The target was a Dabb family protein from Janthinobacterium. Its site was a largely helical surface, against which a 68-residue minibinder laid two helices and the loop between them.

Target sequence: MTCTSALRHIVLCDFLDGITSAKHAELVYEFSQLKHRIPGVRQFEWGPNVSPEGLDDGFTDCFTLTFDDAGARDVYLTHPAHLAFVEQLKPWLGRVLVFDYYPQEHPG

Starting binder: MSEEEKREIIENLQDAAQHFKENGLLTKEEIEEFLRSALKRDIKIFGGDPDSEDFDEMYAILLRRLFN

Predicted complex (target, then binder):
């Protein structure tokens, strides 16, 4: 492991109502495979929204990628494999919200 | 495509499909649809021909492992 800080990349998606279960599964699977195709993608995590409070603004899915550093994230954003996946994803997306951060150490 | 590449594709798809099956997330027919589409894409990504005998062979292996 390097001494550089890992970067978290959070993606909330609002998949359109017309998506089939098989297509949704295919998109999740293909997203998960980007870590095998793009250097510097350390980890991938996904889950459907199970929040009960009505505070989720209608987002249906959460994807979390962990990058080695901000340079790896920048390479990923312009990498041909990622760009091809985005074109595959676009017809099925309503909205997307992206939030990047470095995990912080804190007392407690 | 090398035998190692075929094995990698099969194992990744098998793991994903097994998860969908075990958790009741997809029906058998939906898993079959998922596998056909994802396998063709993965073969293509590894530089193979998705319309070749490799697709038929790999798809048969996946179905046997999941629905044997």
């Amino acid at each position: 492991m390097t001494c550089t800080s890992a970067l978290r990349h959070i993606v909330l998606c609002d998949f359109l109502d017309g998506i089939t279960s098989a297509k949704h599964a295919e998109l999740v699977y293909e997203f998960s495979q980007l870590k095998h195709r793009i250097p510097g993608v350390r980890q991938f995590e996904w889950g459907p929204n199970v929040s009960p409070e009505g505070l989720d603004d209608g987002f249906t899915d959460c994807f979390t990628l962990t990058f080695d550093d901000a340079g790896a994230r920048d390479v990923y954003l312009t990498h041909p494999a990622h760009l091809a996946f985005v074109e595959q994803l676009k017809p099925w997306l309503g909205r997307v919200l992206v939030f990047d951060y470095y995990p912080q150490e804190h007392p407690g | 495509m090398s035998e190692e590449e075929k094995r990698e594709i099969i194992e990744n798809l098998q793991d994903a499909a097994q998860h969908f099956k075990e958790n009741g997330l997809l029906t058998k027919e939906e898993i079959e649809e998922f596998l056909r589409s994802a396998l063709k894409r993965d073969i293509k990504i590894f530089g193979g021909d998705p319309d070749s005998e490799d697709f038929d062979e790999m798809y048969a292996i996946l179905l046997r492992r999941l629905f044997n």

All structures and binding outcomes described here were predicted by computation, and none was measured.

In the starting model, target Tyr29 was surrounded by binder Asn12, Leu13 and Ala16 from helix 1 and Phe34, Ala38 and Asp42 from helix 2. Toward one end of the site, binder Phe20, Leu26 and Glu33 rested against target Ala25, Ser21 and Ala22, respectively. Toward the other, binder Arg41 met target Glu30 and Gln88, and binder Ile45 met target Arg37. Each variant was made from, and compared with, the best design so far, called the reference.

## Variant 1: F34Y

For the F34Y variant, the predicted verdict was a roughly equivalent binder. In helix 2, binder Phe34 had packed against target Ala25, Glu26 and Tyr29. Tyrosine kept the Glu26 contact and hydrogen-bonded to target Glu30, but the pose shifted: binder His19 and Phe20 reached target Tyr29, while binder Leu13 left it and binder Leu26 left target Ser21. Gains and losses may have cancelled, and the edit was not kept.

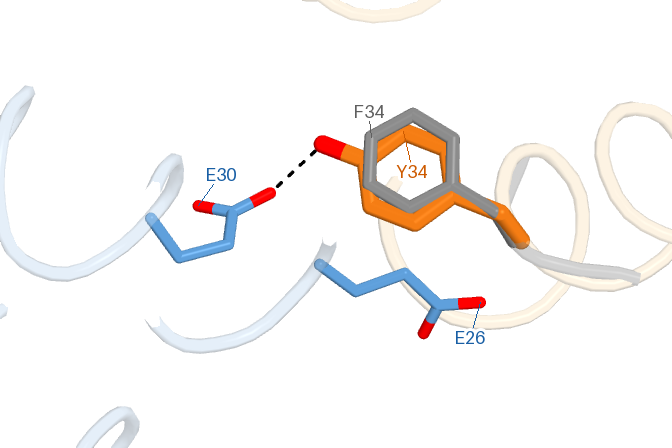
F34Y beside target Glu26 and Glu30, with the old binder laid onto the new pose, the old side chain gray, the new one orange and target residues blue. Only one of the repeated predictions is pictured each time, with dashes for its possible hydrogen bonds; only those that persist from model to model count as bonds in the text.

## Variant 2: L26Q and D42Y

Introducing L26Q and D42Y was predicted to lower binding sharply. Binder Leu26, in the loop, had touched target Ser21, while binder Asp42 had made a hydrogen bond to target Tyr29 and a salt bridge to target Arg37. No reliable complex emerged. Losing either the hydrophobic loop residue or the negative charge could have been responsible.

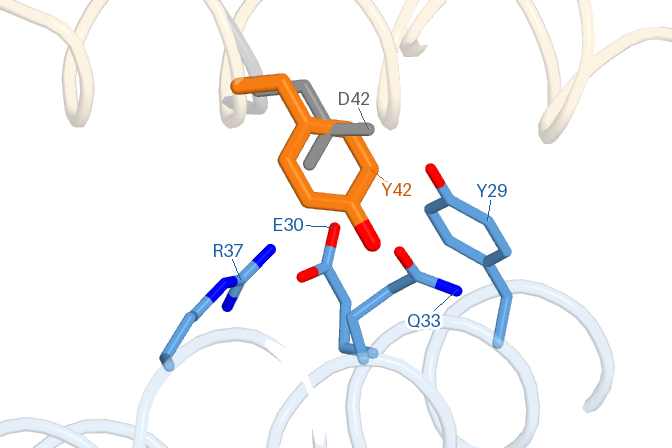
D42Y, laid onto the earlier pose, with target Tyr29, Glu30, Gln33 and Arg37.

## Variant 3: D42K

Computationally, the binder carrying D42K bound far less favorably than the reference. Binder Asp42 lay close to the like charge of target Glu30, so lysine might have seemed a good match. Yet the variant could not be placed with confidence, suggesting that the salt bridge to target Arg37, which lysine would repel, mattered more.

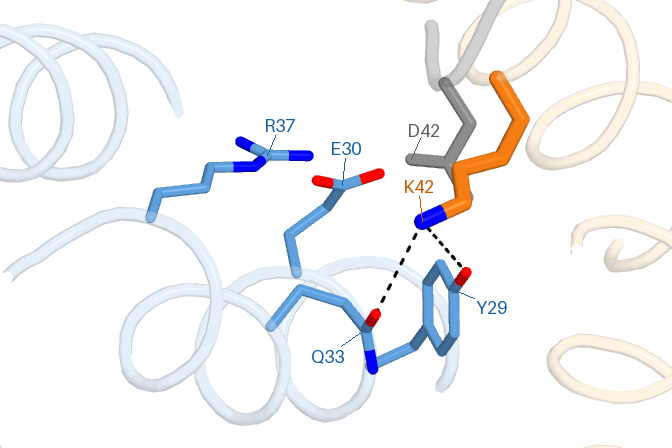
D42K near target Tyr29, Glu30, Gln33 and Arg37.

## Variant 4: E33D and F34V

The variant with E33D and F34V was predicted to be a severely impaired binder. Both edits shortened helix 2 side chains, and no dependable pose remained. Aspartate may have fallen short of target Ala22, and valine probably could not cover target Ala25, Glu26 and Tyr29 as a ring had. Their effects could not be separated.

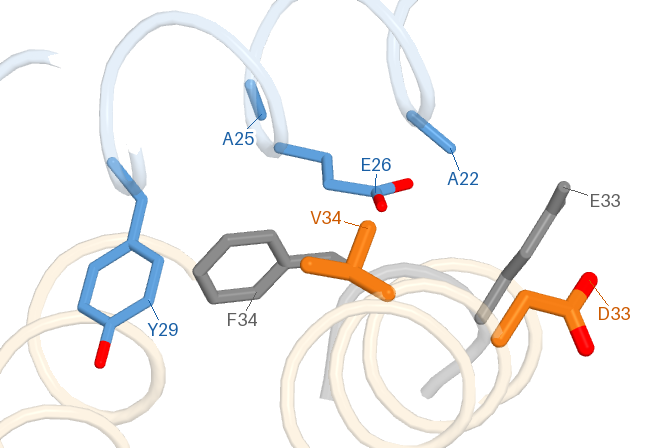
F34V and E33D with target Ala22, Ala25, Glu26 and Tyr29.

## Variant 5: A38K

Introducing A38K greatly weakened predicted binding. Binder Ala38, in helix 2, had set its methyl group against target Tyr29. With lysine, the docking became uncertain. Although target Glu26 and Glu30 offered opposite charges nearby, there was probably too little room for a long side chain.

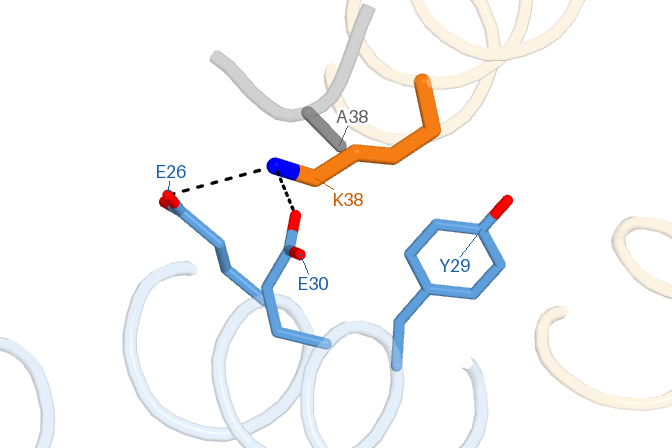
A38K among target Glu26, Tyr29 and Glu30.

## Variant 6: L26A

In the model, the L26A binder bound much less well than the reference. Trimming the loop leucine that had rested on target Ser21 left no trustworthy pose. That modest contact hardly explained so large a loss, so the leucine may also have helped hold the binder's helices in position.

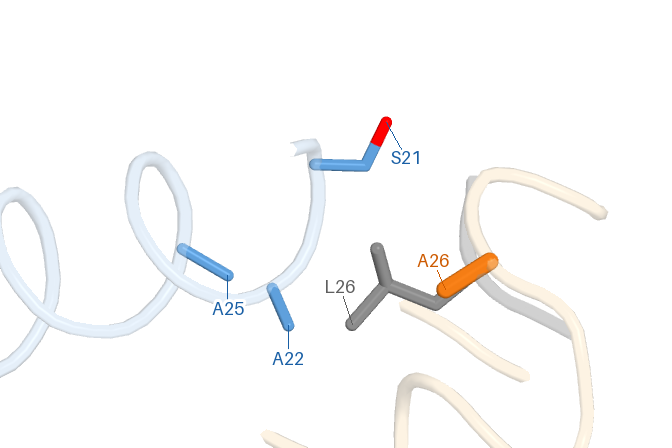
L26A, laid onto the earlier pose, with target Ser21, Ala22 and Ala25.

## Variant 7: E4A and S37L

For E4A with S37L, the computed verdict was a greatly improved binder. In helix 2, binder Ser37 had hydrogen-bonded to target Glu26. Leucine instead packed against target Ala22, Lys23 and Glu26, a reminder that even charged residues offer nonpolar carbon along their side chains. Binder Glu30 also gained contact with target Ser21, while binder Asn12 lost its hydrogen bond to target Gln33.

Binder position 4, in helix 1, had no steady target contact before or after, making S37L the likelier cause, though it was not tested alone. Both edits entered the new reference.

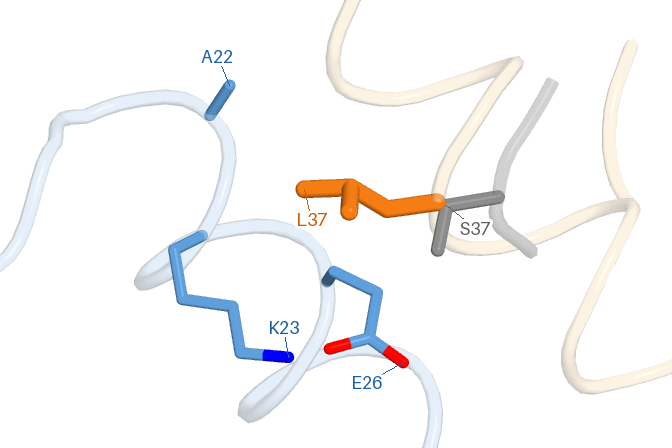
S37L against target Ala22, Lys23 and Glu26.

## Variant 8: L13M and F34H

Introducing L13M and F34H caused a steep fall in predicted binding. Binder Leu13 and Phe34 had met target Tyr29 from different helices, and their replacements gave no convincing complex. Methionine is more flexible than leucine, and histidine smaller and more polar than phenylalanine, so either might have loosened this cluster.

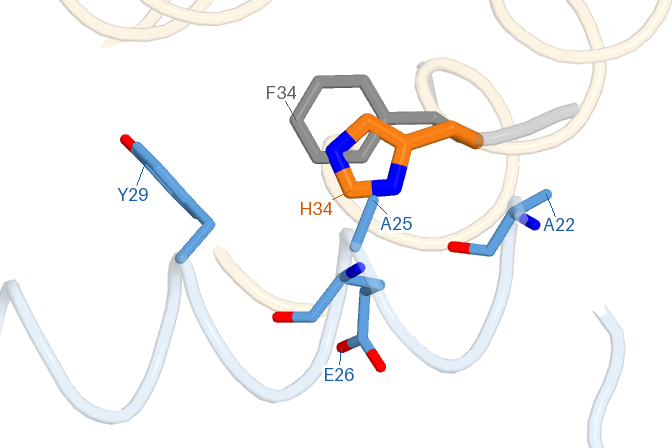
F34H, laid onto the earlier pose, with target Ala22, Ala25, Glu26 and Tyr29.

## Variant 9: E33W

The binder carrying E33W was computed to bind far more weakly than the reference. Binder Glu33 had lain against target Ala22, near one end of the site. With tryptophan, the binder found no clear placement, perhaps because the rigid double ring could not fit where a flexible, polar chain had.

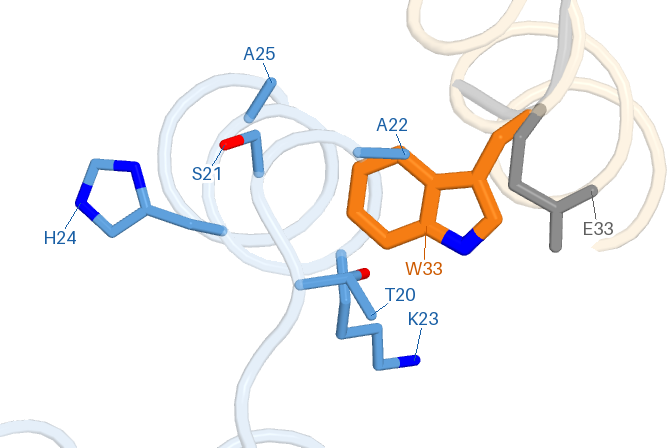
E33W, laid onto the earlier pose, beside target Thr20 through Ala25.

## Variant 10: T27S and L37G

The prediction for T27S with L37G was an impaired binder. Binder loop position 27 made no lasting target contact in either form. Glycine gave up leucine's packing on target Ala22 and Lys23 and only grazed Glu26, while binder Glu30 lost target Ser21. Lost packing and glycine's poor helix propensity were plausible causes, although T27S could have contributed.

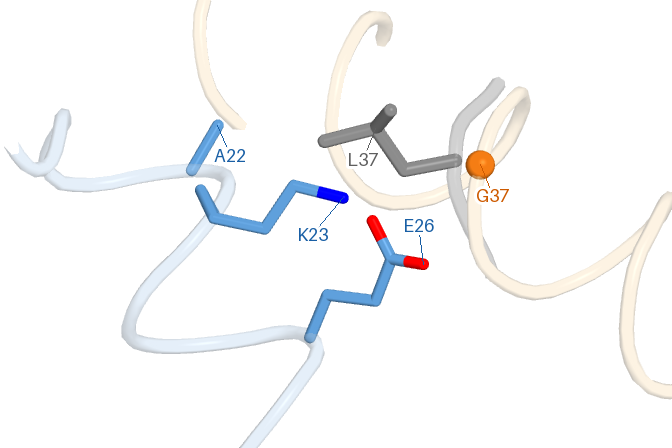
L37G opposite target Ala22, Lys23 and Glu26.

## Variant 11: L37I

Introducing L37I was expected to lower binding. Isoleucine retained target Ala22 and Glu26 but missed Lys23. Binder Asn12 regained its contact with target Tyr29 and its hydrogen bond to target Gln33, without making up the difference. Shape apparently mattered as well as hydrophobicity, since isoleucine branches closer to the backbone than leucine does.

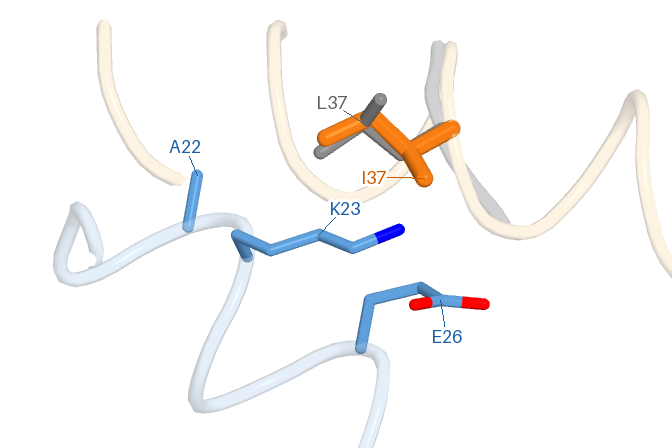
L37I with target Ala22, Lys23 and Glu26.

## Variant 12: L13W

Computationally, the L13W binder fared far worse than the reference. Binder Leu13 had packed against target Tyr29, and tryptophan left the complex poorly defined. A larger hydrophobic group helps only where there is space, and this one probably crowded its neighbors.

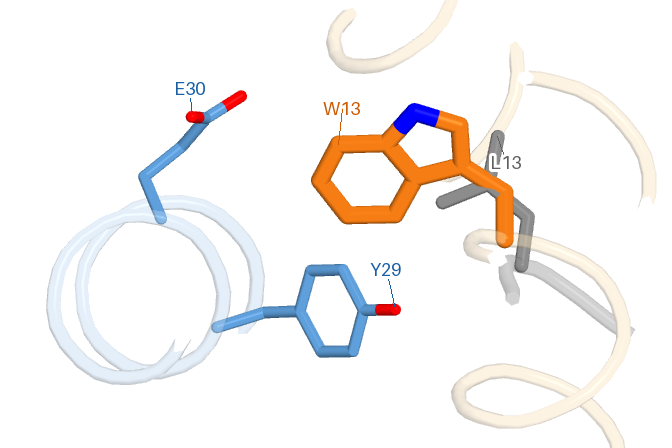
L13W near target Tyr29 and Glu30.

## Variant 13: N12V and D42H

For N12V with D42H, the modelled verdict was a badly impaired binder. Binder Asn12 had only brushed target Tyr29 and Gln33, whereas binder Asp42 had bonded to target Tyr29 and Arg37. No credible pose was found. Mostly neutral histidine would forfeit the salt bridge, an explanation consistent with D42K, though a cost from N12V remained possible.

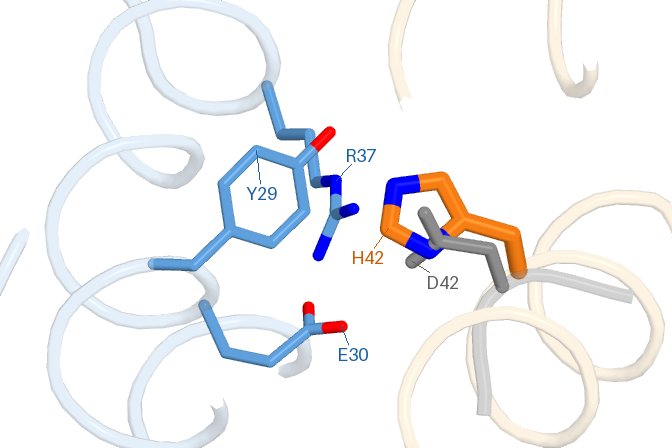
D42H beside target Tyr29, Glu30 and Arg37.

## Variant 14: D42E

Introducing D42E raised predicted binding. Glutamate preserved the salt bridge to target Arg37 and packed against target Tyr29 in place of aspartate's hydrogen bond, while the like charge of target Glu30 remained close. The extra methylene may have let the chain lie along the ring while reaching the arginine more comfortably. This variant became the reference.

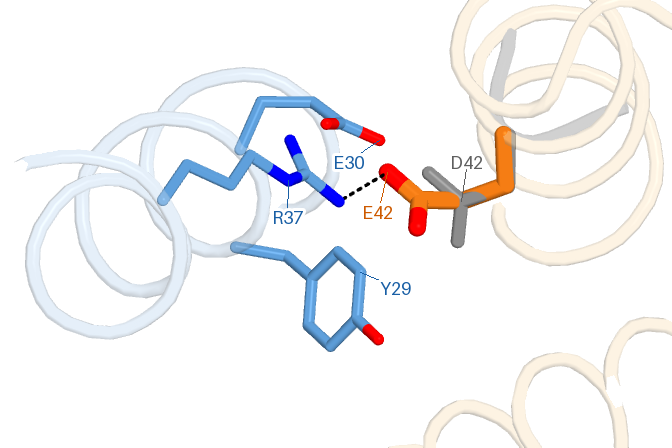
D42E with target Tyr29, Glu30 and Arg37.

## Variant 15: N12Y and L37Y

The binder carrying N12Y and L37Y was modelled as binding much less favorably than the reference. Binder Tyr12 reached further than asparagine had, hydrogen-bonding to target Glu30 and touching target Gln33 and Arg37. However, binder Tyr37 left target Ala22, Lys23 and Glu26 for Gln88.

In the shifted pose, binder His19 and Phe20 found new contacts, but binder Leu13, Phe20 and Leu26 lost their original partners. The new contacts apparently did not repay the displacement, which either edit could have caused.

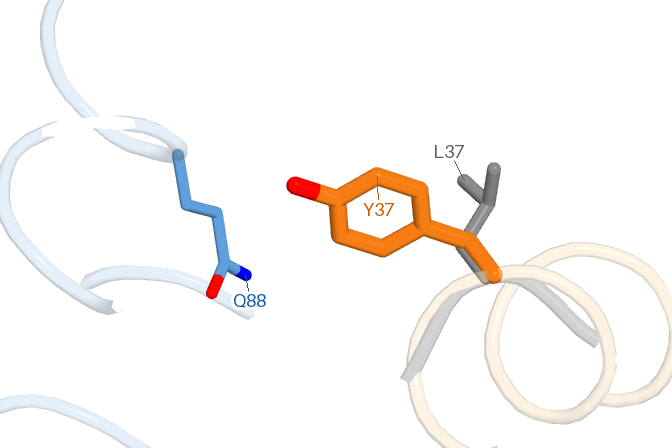
L37Y and target Gln88, with the old binder laid onto the new pose.

## Variant 16: F34K

The F34K variant was predicted to be a far poorer binder. In the reference, binder Phe34 spanned target Ala22, Ala25, Glu26 and Tyr29. Lysine yielded no reliable arrangement, probably because it removed a broad aromatic surface and put a charge in the middle of the interface.

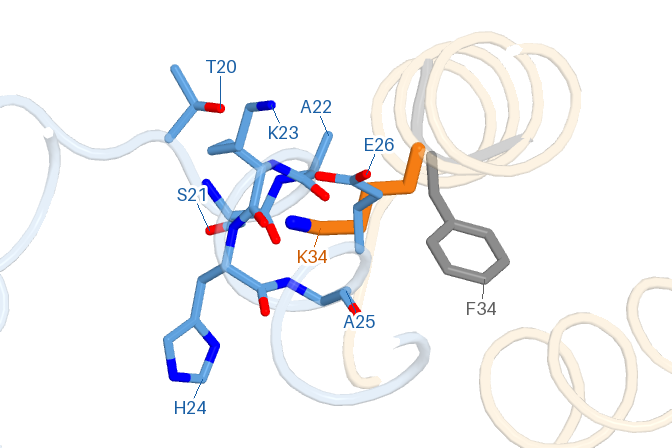
F34K, laid onto the earlier pose, beside target Thr20 through Glu26.

## Variant 17: E30N

Introducing E30N reduced computed binding. Binder Glu30, early in helix 2, had packed against target Ser21, whereas the shorter asparagine only skimmed target Ser21 and Ala22. Reduced reach was a plausible cause, as were the lost charge and asparagine's weaker preference for helices.

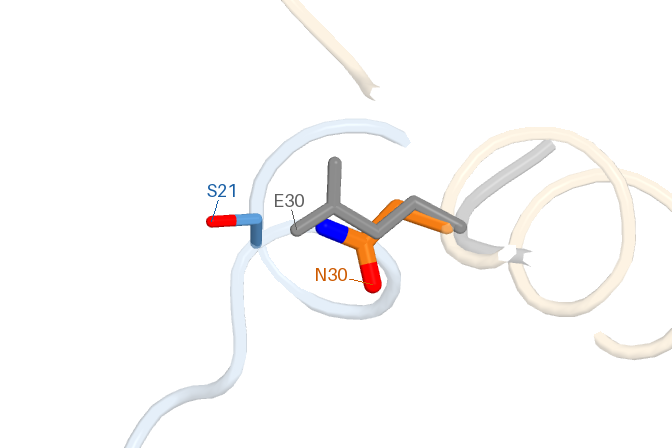
E30N next to target Ser21.

## Variant 18: A38N

Computationally, the binder carrying A38N bound far less well than the reference. Binder Ala38 had only lightly touched target Glu26, Tyr29 and Glu30, yet asparagine left the pose unresolved. As with lysine, the likely problem was extra bulk in a tight space.

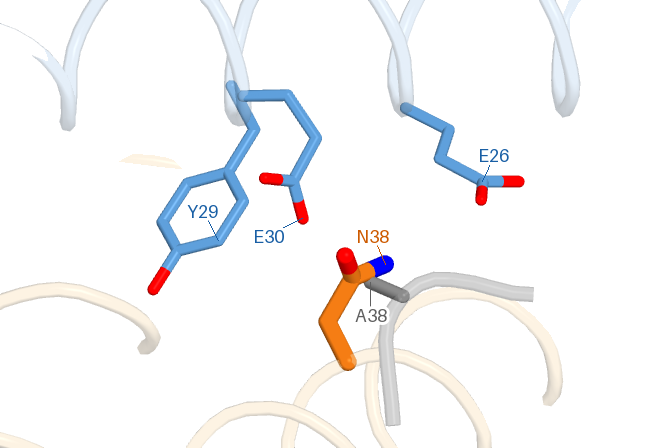
A38N among target Glu26, Tyr29 and Glu30.

## The resulting design

The best design was variant 14, carrying E4A, S37L and D42E. It had a confidently modelled interface and was predicted to bind far better than the starting binder.

Final binder: MSEAEKREIIENLQDAAQHFKENGLLTKEEIEEFLRLALKREIKIFGGDPDSEDFDEMYAILLRRLFN

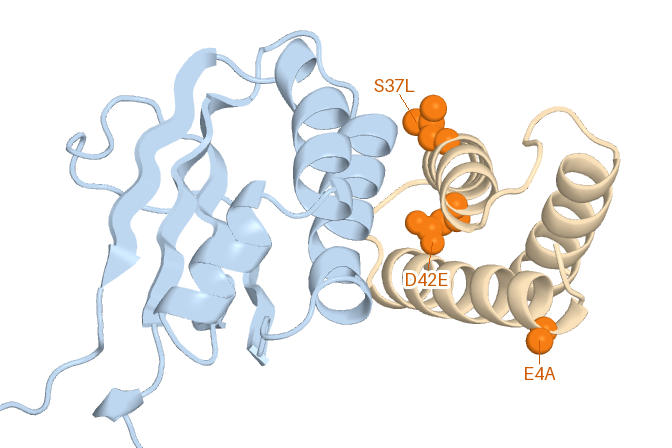
The final complex, with the target pale blue, the binder pale orange and the side chains changed by E4A, S37L and D42E as orange spheres.

Overall, the predictions favored close packing along the target helix, supported by a salt bridge. At binder position 37 they preferred leucine, which covered target Ala22, Lys23 and Glu26. At binder position 42 they favored an acid facing target Arg37, with glutamate ahead of aspartate. Binder position 34 suited a six-membered aromatic ring, either phenylalanine or, with a shifted pose, tyrosine. Around target Tyr29, the models favored keeping binder Leu13 and the small Ala38, and near target Ser21 and Ala22, binder Leu26, Glu30 and Glu33. Binder Ala16, Phe20, Arg41 and Ile45 also contacted the target but were never varied.

The predictions argued against added bulk at binder positions 13, 33 and 38, lysine at 34 or 42, and shortening to alanine at 26 or asparagine at 30. Both advances gave up a hydrogen bond and gained packing, suggesting that this site rewarded a well-fitted side chain more than an additional hydrogen bond.